Engineer: The target is a phosphoesterase from Lactobacillaceae: MKIVVVSDSHGDRAIIQELVNKYAGQVDAIFHCGDSELPADDPLVSQLRIVQGNMDFAEFPDHLVQEISGKRILLTHGHHQNVNGGMLNLELYARSLSADIVLFGHTHQLGAVFDDQMLFVNPGSIAYPRGQYAGLGGTYAIISMDQRNYTVQYYNRQFEPVANLELRFPF

The starting nanobody, numbered sequentially along its chain, is: QVQLVESGGGLVQPGGSLRLSCAASRSLYSGYIVGWYRQAPGKERESVASHTSTGSINYADSVKGRFTISRDNAKNTVYLQMNSLKPEDTAVYYCTTIDSRRDERSWGQGTQVTVSS

Here is the predicted structure of the unmutated complex.
Amino acid sequence: MKIVVVSDSHGDRAIIQELVNKYAGQVDAIFHCGDSELPADDPLVSQLRIVQGNMDFAEFPDHLVQEISGKRILLTHGHHQNVNGGMLNLELYARSLSADIVLFGHTHQLGAVFDDQMLFVNPGSIAYPRGQYAGLGGTYAIISMDQRNYTVQYYNRQFEPVANLELRFPF
Amino acid sequence: QVQLVESGGGLVQPGGSLRLSCAASRSLYSGYIVGWYRQAPGKERESVASHTSTGSINYADSVKGRFTISRDNAKNTVYLQMNSLKPEDTAVYYCTTIDSRRDERSWGQGTQVTVSS
């Protein structure tokens, strides 16, 4: 399994187009965790697994559940789960859906946590990063899996891997 | 939640014009995302025009060059000027807003536009 995860692009269509140009056909899916501000009829939308963020005028789904390589992947923006206030509501929601992997955004803060056999990944904002890693500029993530590990690698807007942001989680 | 009331719909001949208004119960500053949807009988509702949080204006391809969205923040009103109307523009038109500070989307009750001889 190899998936691309991006979020909170806030009208930066050009970077999303570049990301699609680079990875389409090379990965199992490209997920957008919401706040894209893309029009619903934008051709890019058909190239993405995309959900509704709080700033989206288009009506995208509030969540998606996708199965890839035997893993249930929940895609949600996180605003309905109040993720700015902590992770509890998102965790409860994800467990109610039997998710193995949870992709979310909203906070603009990158991070990955593996807890009780559930992987949570926020790719950060590719447009307006916040928090500890905001000085990197915008980011996205690639999640890969072998028989024993998840690997989460963060990338910058130049499509280069970010040193010291390769995270491995034994499962 | 902001209250939205649409007006200005009606019956018009092909090639005619209408101006829809949407009055809001609360001040609409540039931080609100505002726009119009429409729904024809038996079809899914679709975006018509929007003013995004980045200040961009978007139109559906089917209305570009014929419809113009505008807003008057002093009057708390959003407008849709519809020119060169066609029968396929017949729908209920809904005003909608997103208040990013409250994470709230609001919808009006809709106004009927009918383009027919």

Analyst: Every structure and binding outcome here is a prediction from modelled complexes, not a measurement.

Engineer: The binder's Thr52, in CDR2, grazes the target's Glu37. Could Thr52Ser give a tighter hold?

Analyst: No, the predicted hold stays similar, so the starting design remains the incumbent. Serine makes no lasting contact, and the binder's Ser53 loses its hydrogen bond to Glu37. Neither contact seems to matter much here.

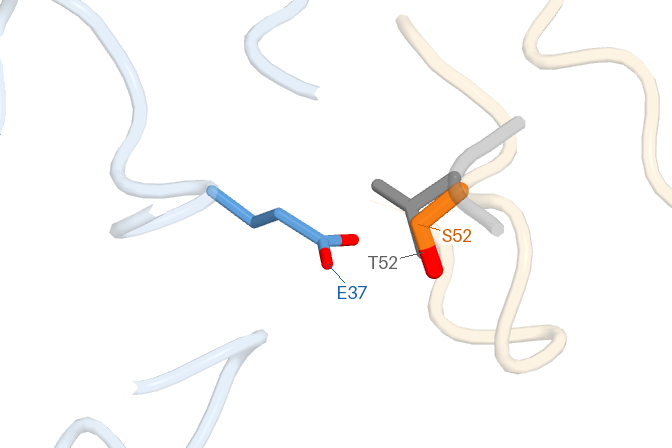
Thr52Ser near the target's Glu37, with the old side chain gray, the new one orange and target residues blue. In every panel, a dashed line is a polar contact in that particular model; the text counts only contacts that most of the models share.

Engineer: Ile33 in CDR1 rests against the target's Met55 and Phe57, and Thr96 in CDR3 against Phe57. Say whether Ile33Val with Thr96Lys raises binding.

Analyst: It does in the prediction, and this mutant becomes the incumbent. Valine keeps only Phe57, while lysine lies along that residue and hydrogen-bonds to its backbone. The binder's Asn58 gains a bond to the target's Glu37 backbone, its Arg105 moves from Phe57's backbone to those of Gly53 and Asn54, and its Asp103 leaves Asn54. Lysine's reach may help, but the substitutions can't be credited separately.

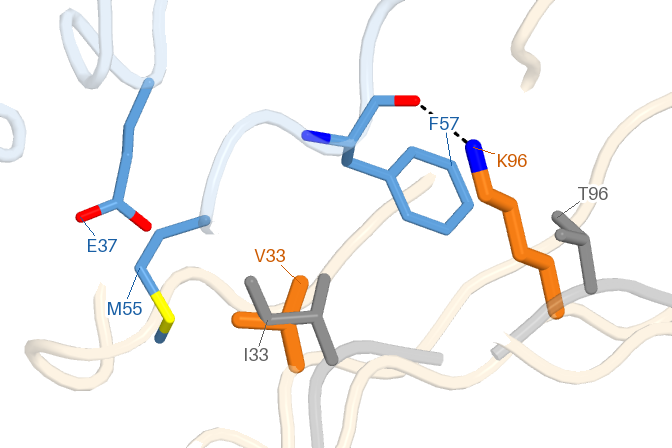
Ile33Val and Thr96Lys with the target's Glu37, Met55 and Phe57.

Engineer: Ser56 in CDR2 has no lasting target contact. Would Ser56Thr be a gain or a loss?

Analyst: Neither one, as modelled, so the incumbent stays. Threonine only brushes the target's Gly11, probably too lightly to matter.

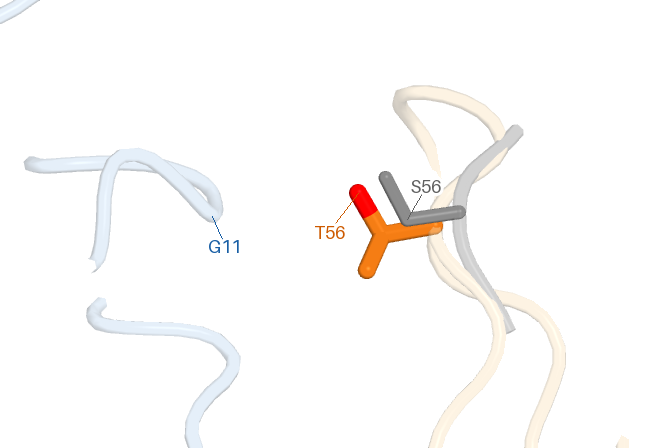
Ser56Thr beside the target's Gly11.

Engineer: Thr52 now sits against the target's Glu37. Judge Thr52Tyr: does binding drop?

Analyst: No, predicted binding climbs, and tyrosine is carried forward. It spans the target's Glu37 and Phe57 and hydrogen-bonds to the Phe57 backbone, while the binder's Thr54 replaces Ser53 in bonding to Glu37. A long ring with a polar tip likely bridges a gap that threonine and serine cannot.

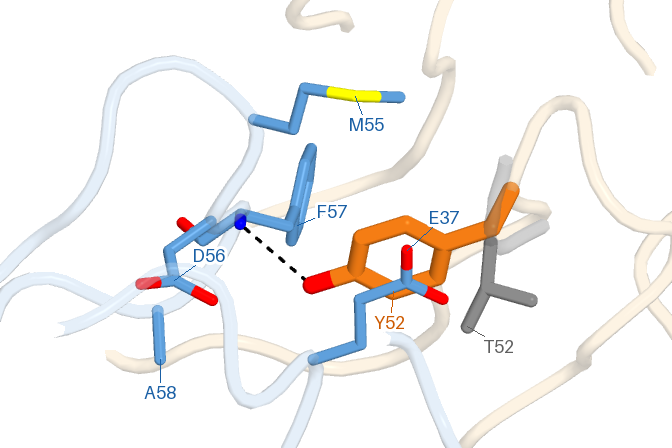
Thr52Tyr with the target's Glu37 and Met55 through Ala58.

Engineer: Gly35 in CDR1 skims the target's Phe57. In CDR3, Ile98 leans on Phe57, and Arg105 bonds to the backbone of Gly53, Asn54 and Asp56. Are Gly35Ala, Ile98Phe and Arg105Asn together an upgrade over the incumbent?

Analyst: No, they're a large predicted downgrade, with no reliable placement on the target. Added bulk may crowd Phe57, and asparagine lacks arginine's reach, but the blame can't be divided.

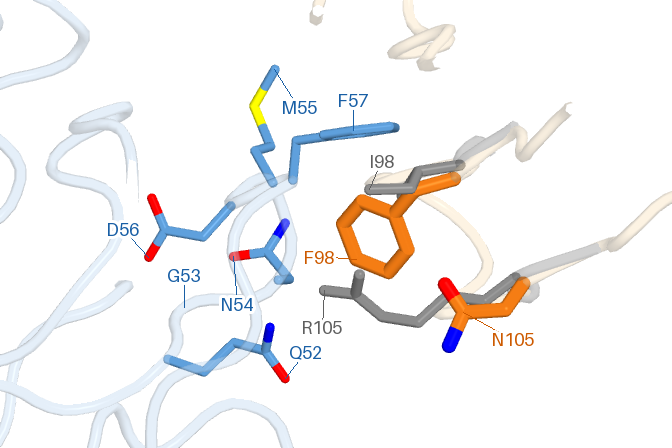
Ile98Phe and Arg105Asn laid onto the incumbent's pose, with the target's Gln52 through Phe57.

Engineer: Ser56 now lightly touches the target's Gly11 and Glu37. Could Ser56His tighten the hold?

Analyst: No, the predicted hold is far looser. Histidine meets the target's Pro39 and bonds to Asp41, but the binder shifts. Its Tyr52 loses both Glu37 and the Phe57 backbone bond, and its Ser47 leaves Phe57. The ring seems too large for the original fit, and the new contacts apparently don't compensate.

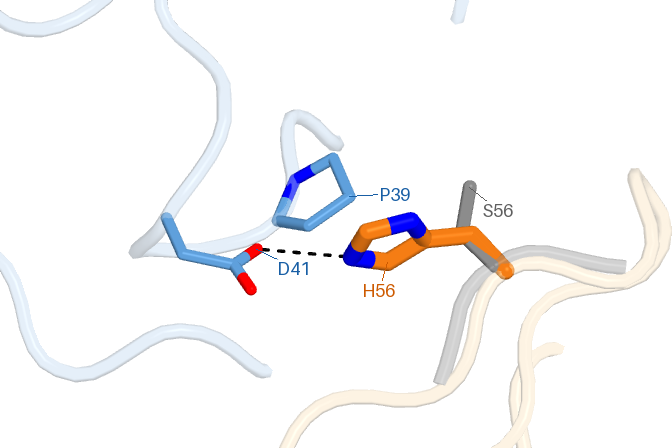
Ser56His near the target's Pro39 and Asp41, with the old binder laid onto the new pose.

Engineer: Val33 rests against the target's Phe57, Val34 grazes it, and Arg101 in CDR3 has no steady partner. Say whether Val33Gly, Val34Met and Arg101Glu raise binding.

Analyst: They don't; they lower it sharply in the prediction, leaving no dependable complex. Glycine removes a nonpolar wall beside Phe57 and methionine may disturb the binder's own packing, though neither is isolated.

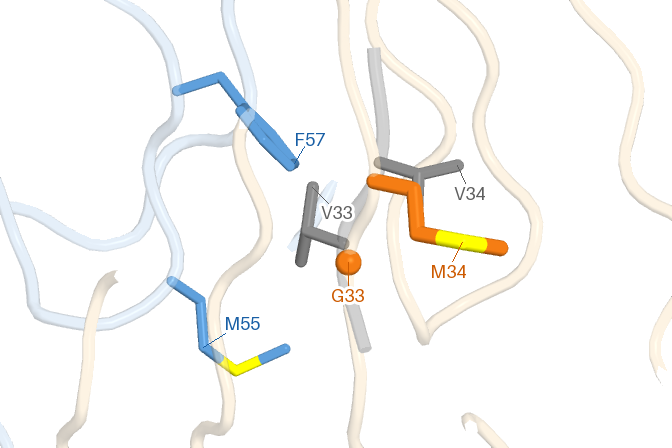
Val33Gly and Val34Met by the target's Met55 and Phe57.

Engineer: Ser53 brushes the target's Met55, Asn58 bonds to the Glu37 backbone and touches Pro39, and Arg105 still grips the backbone around Asn54. Would Ser53Asn, Asn58Leu and Arg105Gln be a gain or a loss?

Analyst: A heavy predicted loss, with no trustworthy pose. Leucine's side chain cannot hydrogen-bond, and glutamine offers fewer donors than arginine, so both anchors may weaken at once.

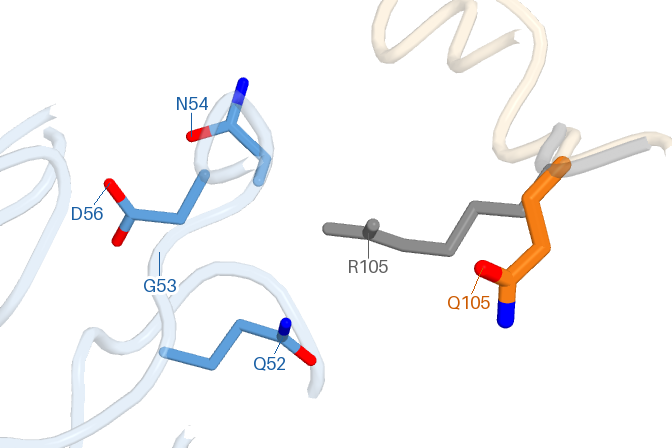
Arg105Gln laid onto the incumbent's pose, with the target's Gln52, Gly53, Asn54 and Asp56.

Engineer: Tyr52 and Lys96 both touch the target's Phe57 and bond to its backbone. Tyr52 also meets Glu37, and Asp103 in CDR3 skims the target's His79 and His80. Judge Tyr52His, Lys96Thr and Asp103Phe: does binding drop?

Analyst: Yes, predicted binding drops steeply, and no convincing arrangement emerges. Histidine and threonine are probably too short to keep those backbone bonds; phenylalanine's part is unknown.

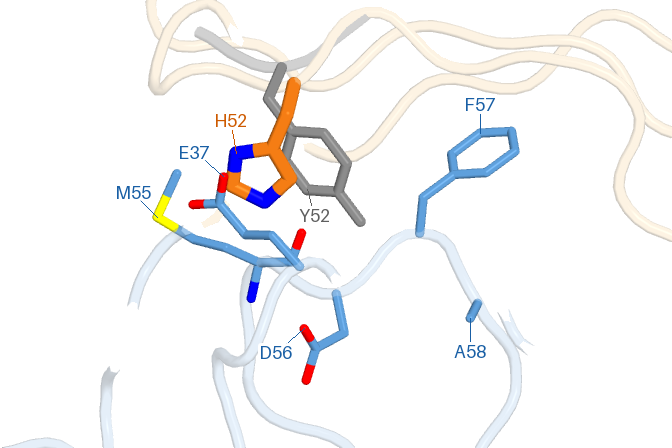
Tyr52His laid onto the incumbent's pose, with the target's Glu37 and Met55 through Ala58.

Engineer: Tyr32 in CDR1 has no stable contact, while Val33 flanks the target's Phe57. Is Tyr32Phe with Val33Ala an upgrade?

Analyst: No, it's a severe predicted downgrade, without a settled pose. As with glycine, shrinking position 33 may leave Phe57 poorly enclosed, but losing Tyr32's hydroxyl could also matter.

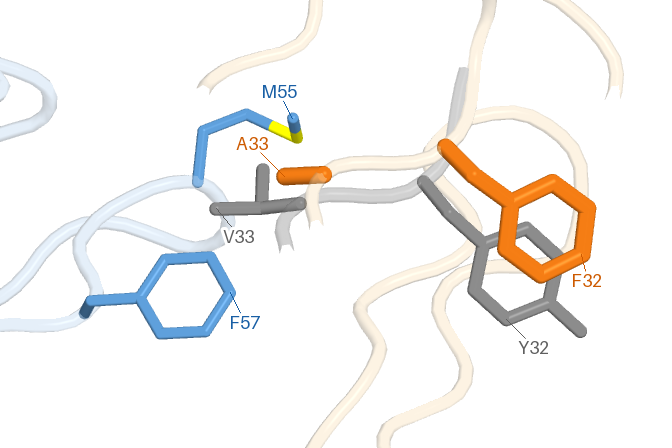
Tyr32Phe and Val33Ala near the target's Met55 and Phe57.

Engineer: With Tyr52 in place, Ser56 grazes the target's Gly11 and Glu37. Could Ser56Thr give a tighter hold now?

Analyst: Yes, a tighter predicted hold, making this the incumbent. Threonine hydrogen-bonds to Glu37, and the binder's Thr54 settles against that residue too. The same substitution was neutral earlier, so Tyr52 probably positions the loop where a small, branched side chain can present its hydroxyl.

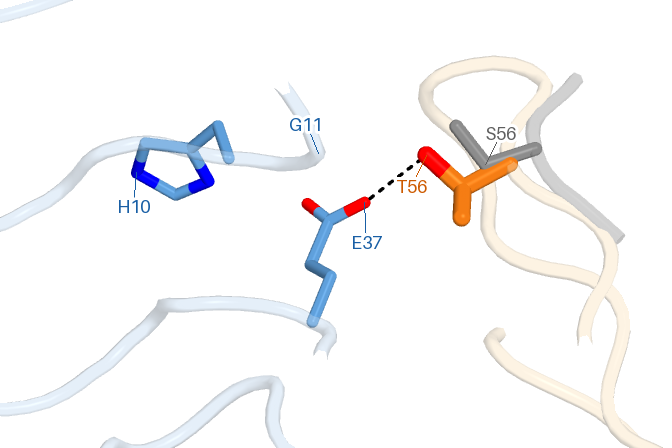
Ser56Thr with the target's His10, Gly11 and Glu37.

Engineer: Gly35 skims the target's Phe57, Tyr52 contacts Glu37, Asp56 and Phe57 while bonding to the Phe57 backbone, and Thr56 bonds to Glu37. Say whether Gly35Ala, Tyr52Phe and Thr56Ser raise binding.

Analyst: They don't; predicted binding falls a long way, and the pose becomes uncertain. Phenylalanine lacks the bonding hydroxyl, serine undoes the last gain, and alanine may again crowd Phe57.

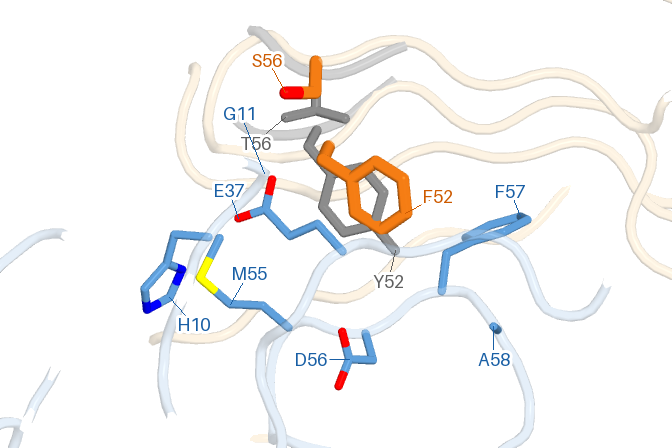
Tyr52Phe and Thr56Ser laid onto the incumbent's pose, with target residues including Glu37, Asp56 and Phe57.

Engineer: Asn58 holds the target's Glu37 backbone and Pro39, and Ile98 touches Phe57. Arg105 keeps its backbone bonds and lies against Gln52. Would Asn58Asp, Ile98Val and Arg105Lys be a gain or a loss?

Analyst: A large predicted loss, with no credible docking. These look conservative, yet aspartate trades a donor for negative charge near Glu37, valine shortens a nonpolar contact, and lysine lacks arginine's spread of donors. Any could contribute.

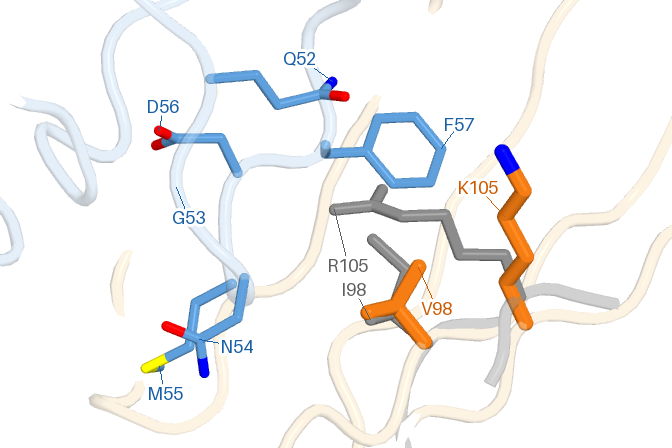
Ile98Val and Arg105Lys laid onto the incumbent's pose, with the target's Gln52 through Phe57.

Engineer: Gly31 in CDR1 and Arg101 have no steady partners. Ser100 in CDR3 touches the target's Met55 and bonds through its backbone to Asn54. Judge Gly31Thr, Ser100Glu and Arg101Glu: does binding drop?

Analyst: No, it climbs in the prediction, giving a new incumbent. Glu100 keeps only Met55, and Thr31 and Glu101 make no lasting contact. The binder's Tyr32 now bonds to the target's His10 and Glu37, although Ile98 leaves Phe57 and Arg105 loses Asp56. The gain may be indirect, through repositioning of CDR1, and no single substitution can claim it.

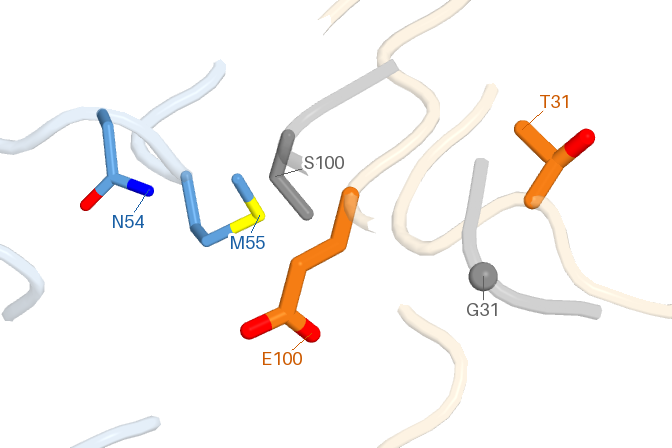
Gly31Thr and Ser100Glu with the target's Asn54 and Met55.

Engineer: Lys96 now simply lies against the target's Phe57. Is Lys96Ser an upgrade over the incumbent?

Analyst: No, it's a major predicted downgrade, with no reliable pose. Lysine's long nonpolar stem probably helps enclose Phe57. Threonine supported a pose at the start, but it is bulkier than serine and had the larger Ile33 for company.

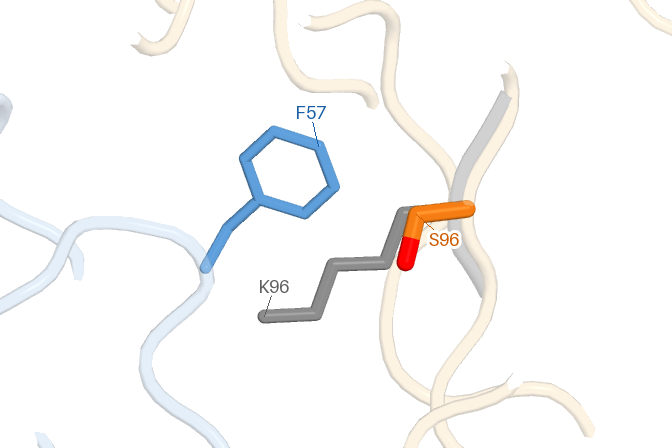
Lys96Ser laid onto the incumbent's pose, beside the target's Phe57.

Engineer: Which design comes out best, and what does this target want?

Analyst: The best carries Gly31Thr, Ile33Val, Thr52Tyr, Ser56Thr, Thr96Lys, Ser100Glu and Arg101Glu. It is predicted to bind far better than the start, with a confidently modelled interface: QVQLVESGGGLVQPGGSLRLSCAASRSLYSTYVVGWYRQAPGKERESVASHYSTGTINYADSVKGRFTISRDNAKNTVYLQMNSLKPEDTAVYYCKTIDEERDERSWGQGTQVTVSS

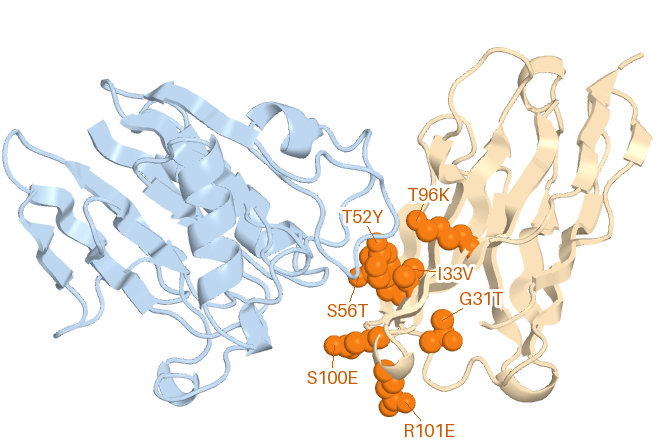
The final complex, with the target pale blue, the binder pale orange and side chains that differ from the start as orange spheres.

Analyst: The predictions favor enclosing the target's Phe57 with the binder's Val33, Ser47, Ser50 and long Lys96, while Tyr37 and Tyr52 add ring contact and bonds to its backbone. The target's Glu37 suits neutral donors: hydroxyls at binder positions 32, 54 and 56, and asparagine at 58. The binder's Ile98 and Glu100 cover Met55, its Arg105 holds the Asn54 backbone, and its framework Arg45 forms a salt bridge with Glu59.

They argue against histidine at binder position 56 and serine at 96. Less certainly, since these changes only appear in combinations, they disfavor shrinking Val33, enlarging Gly35, or replacing Tyr52, Asn58, Ile98 or Arg105.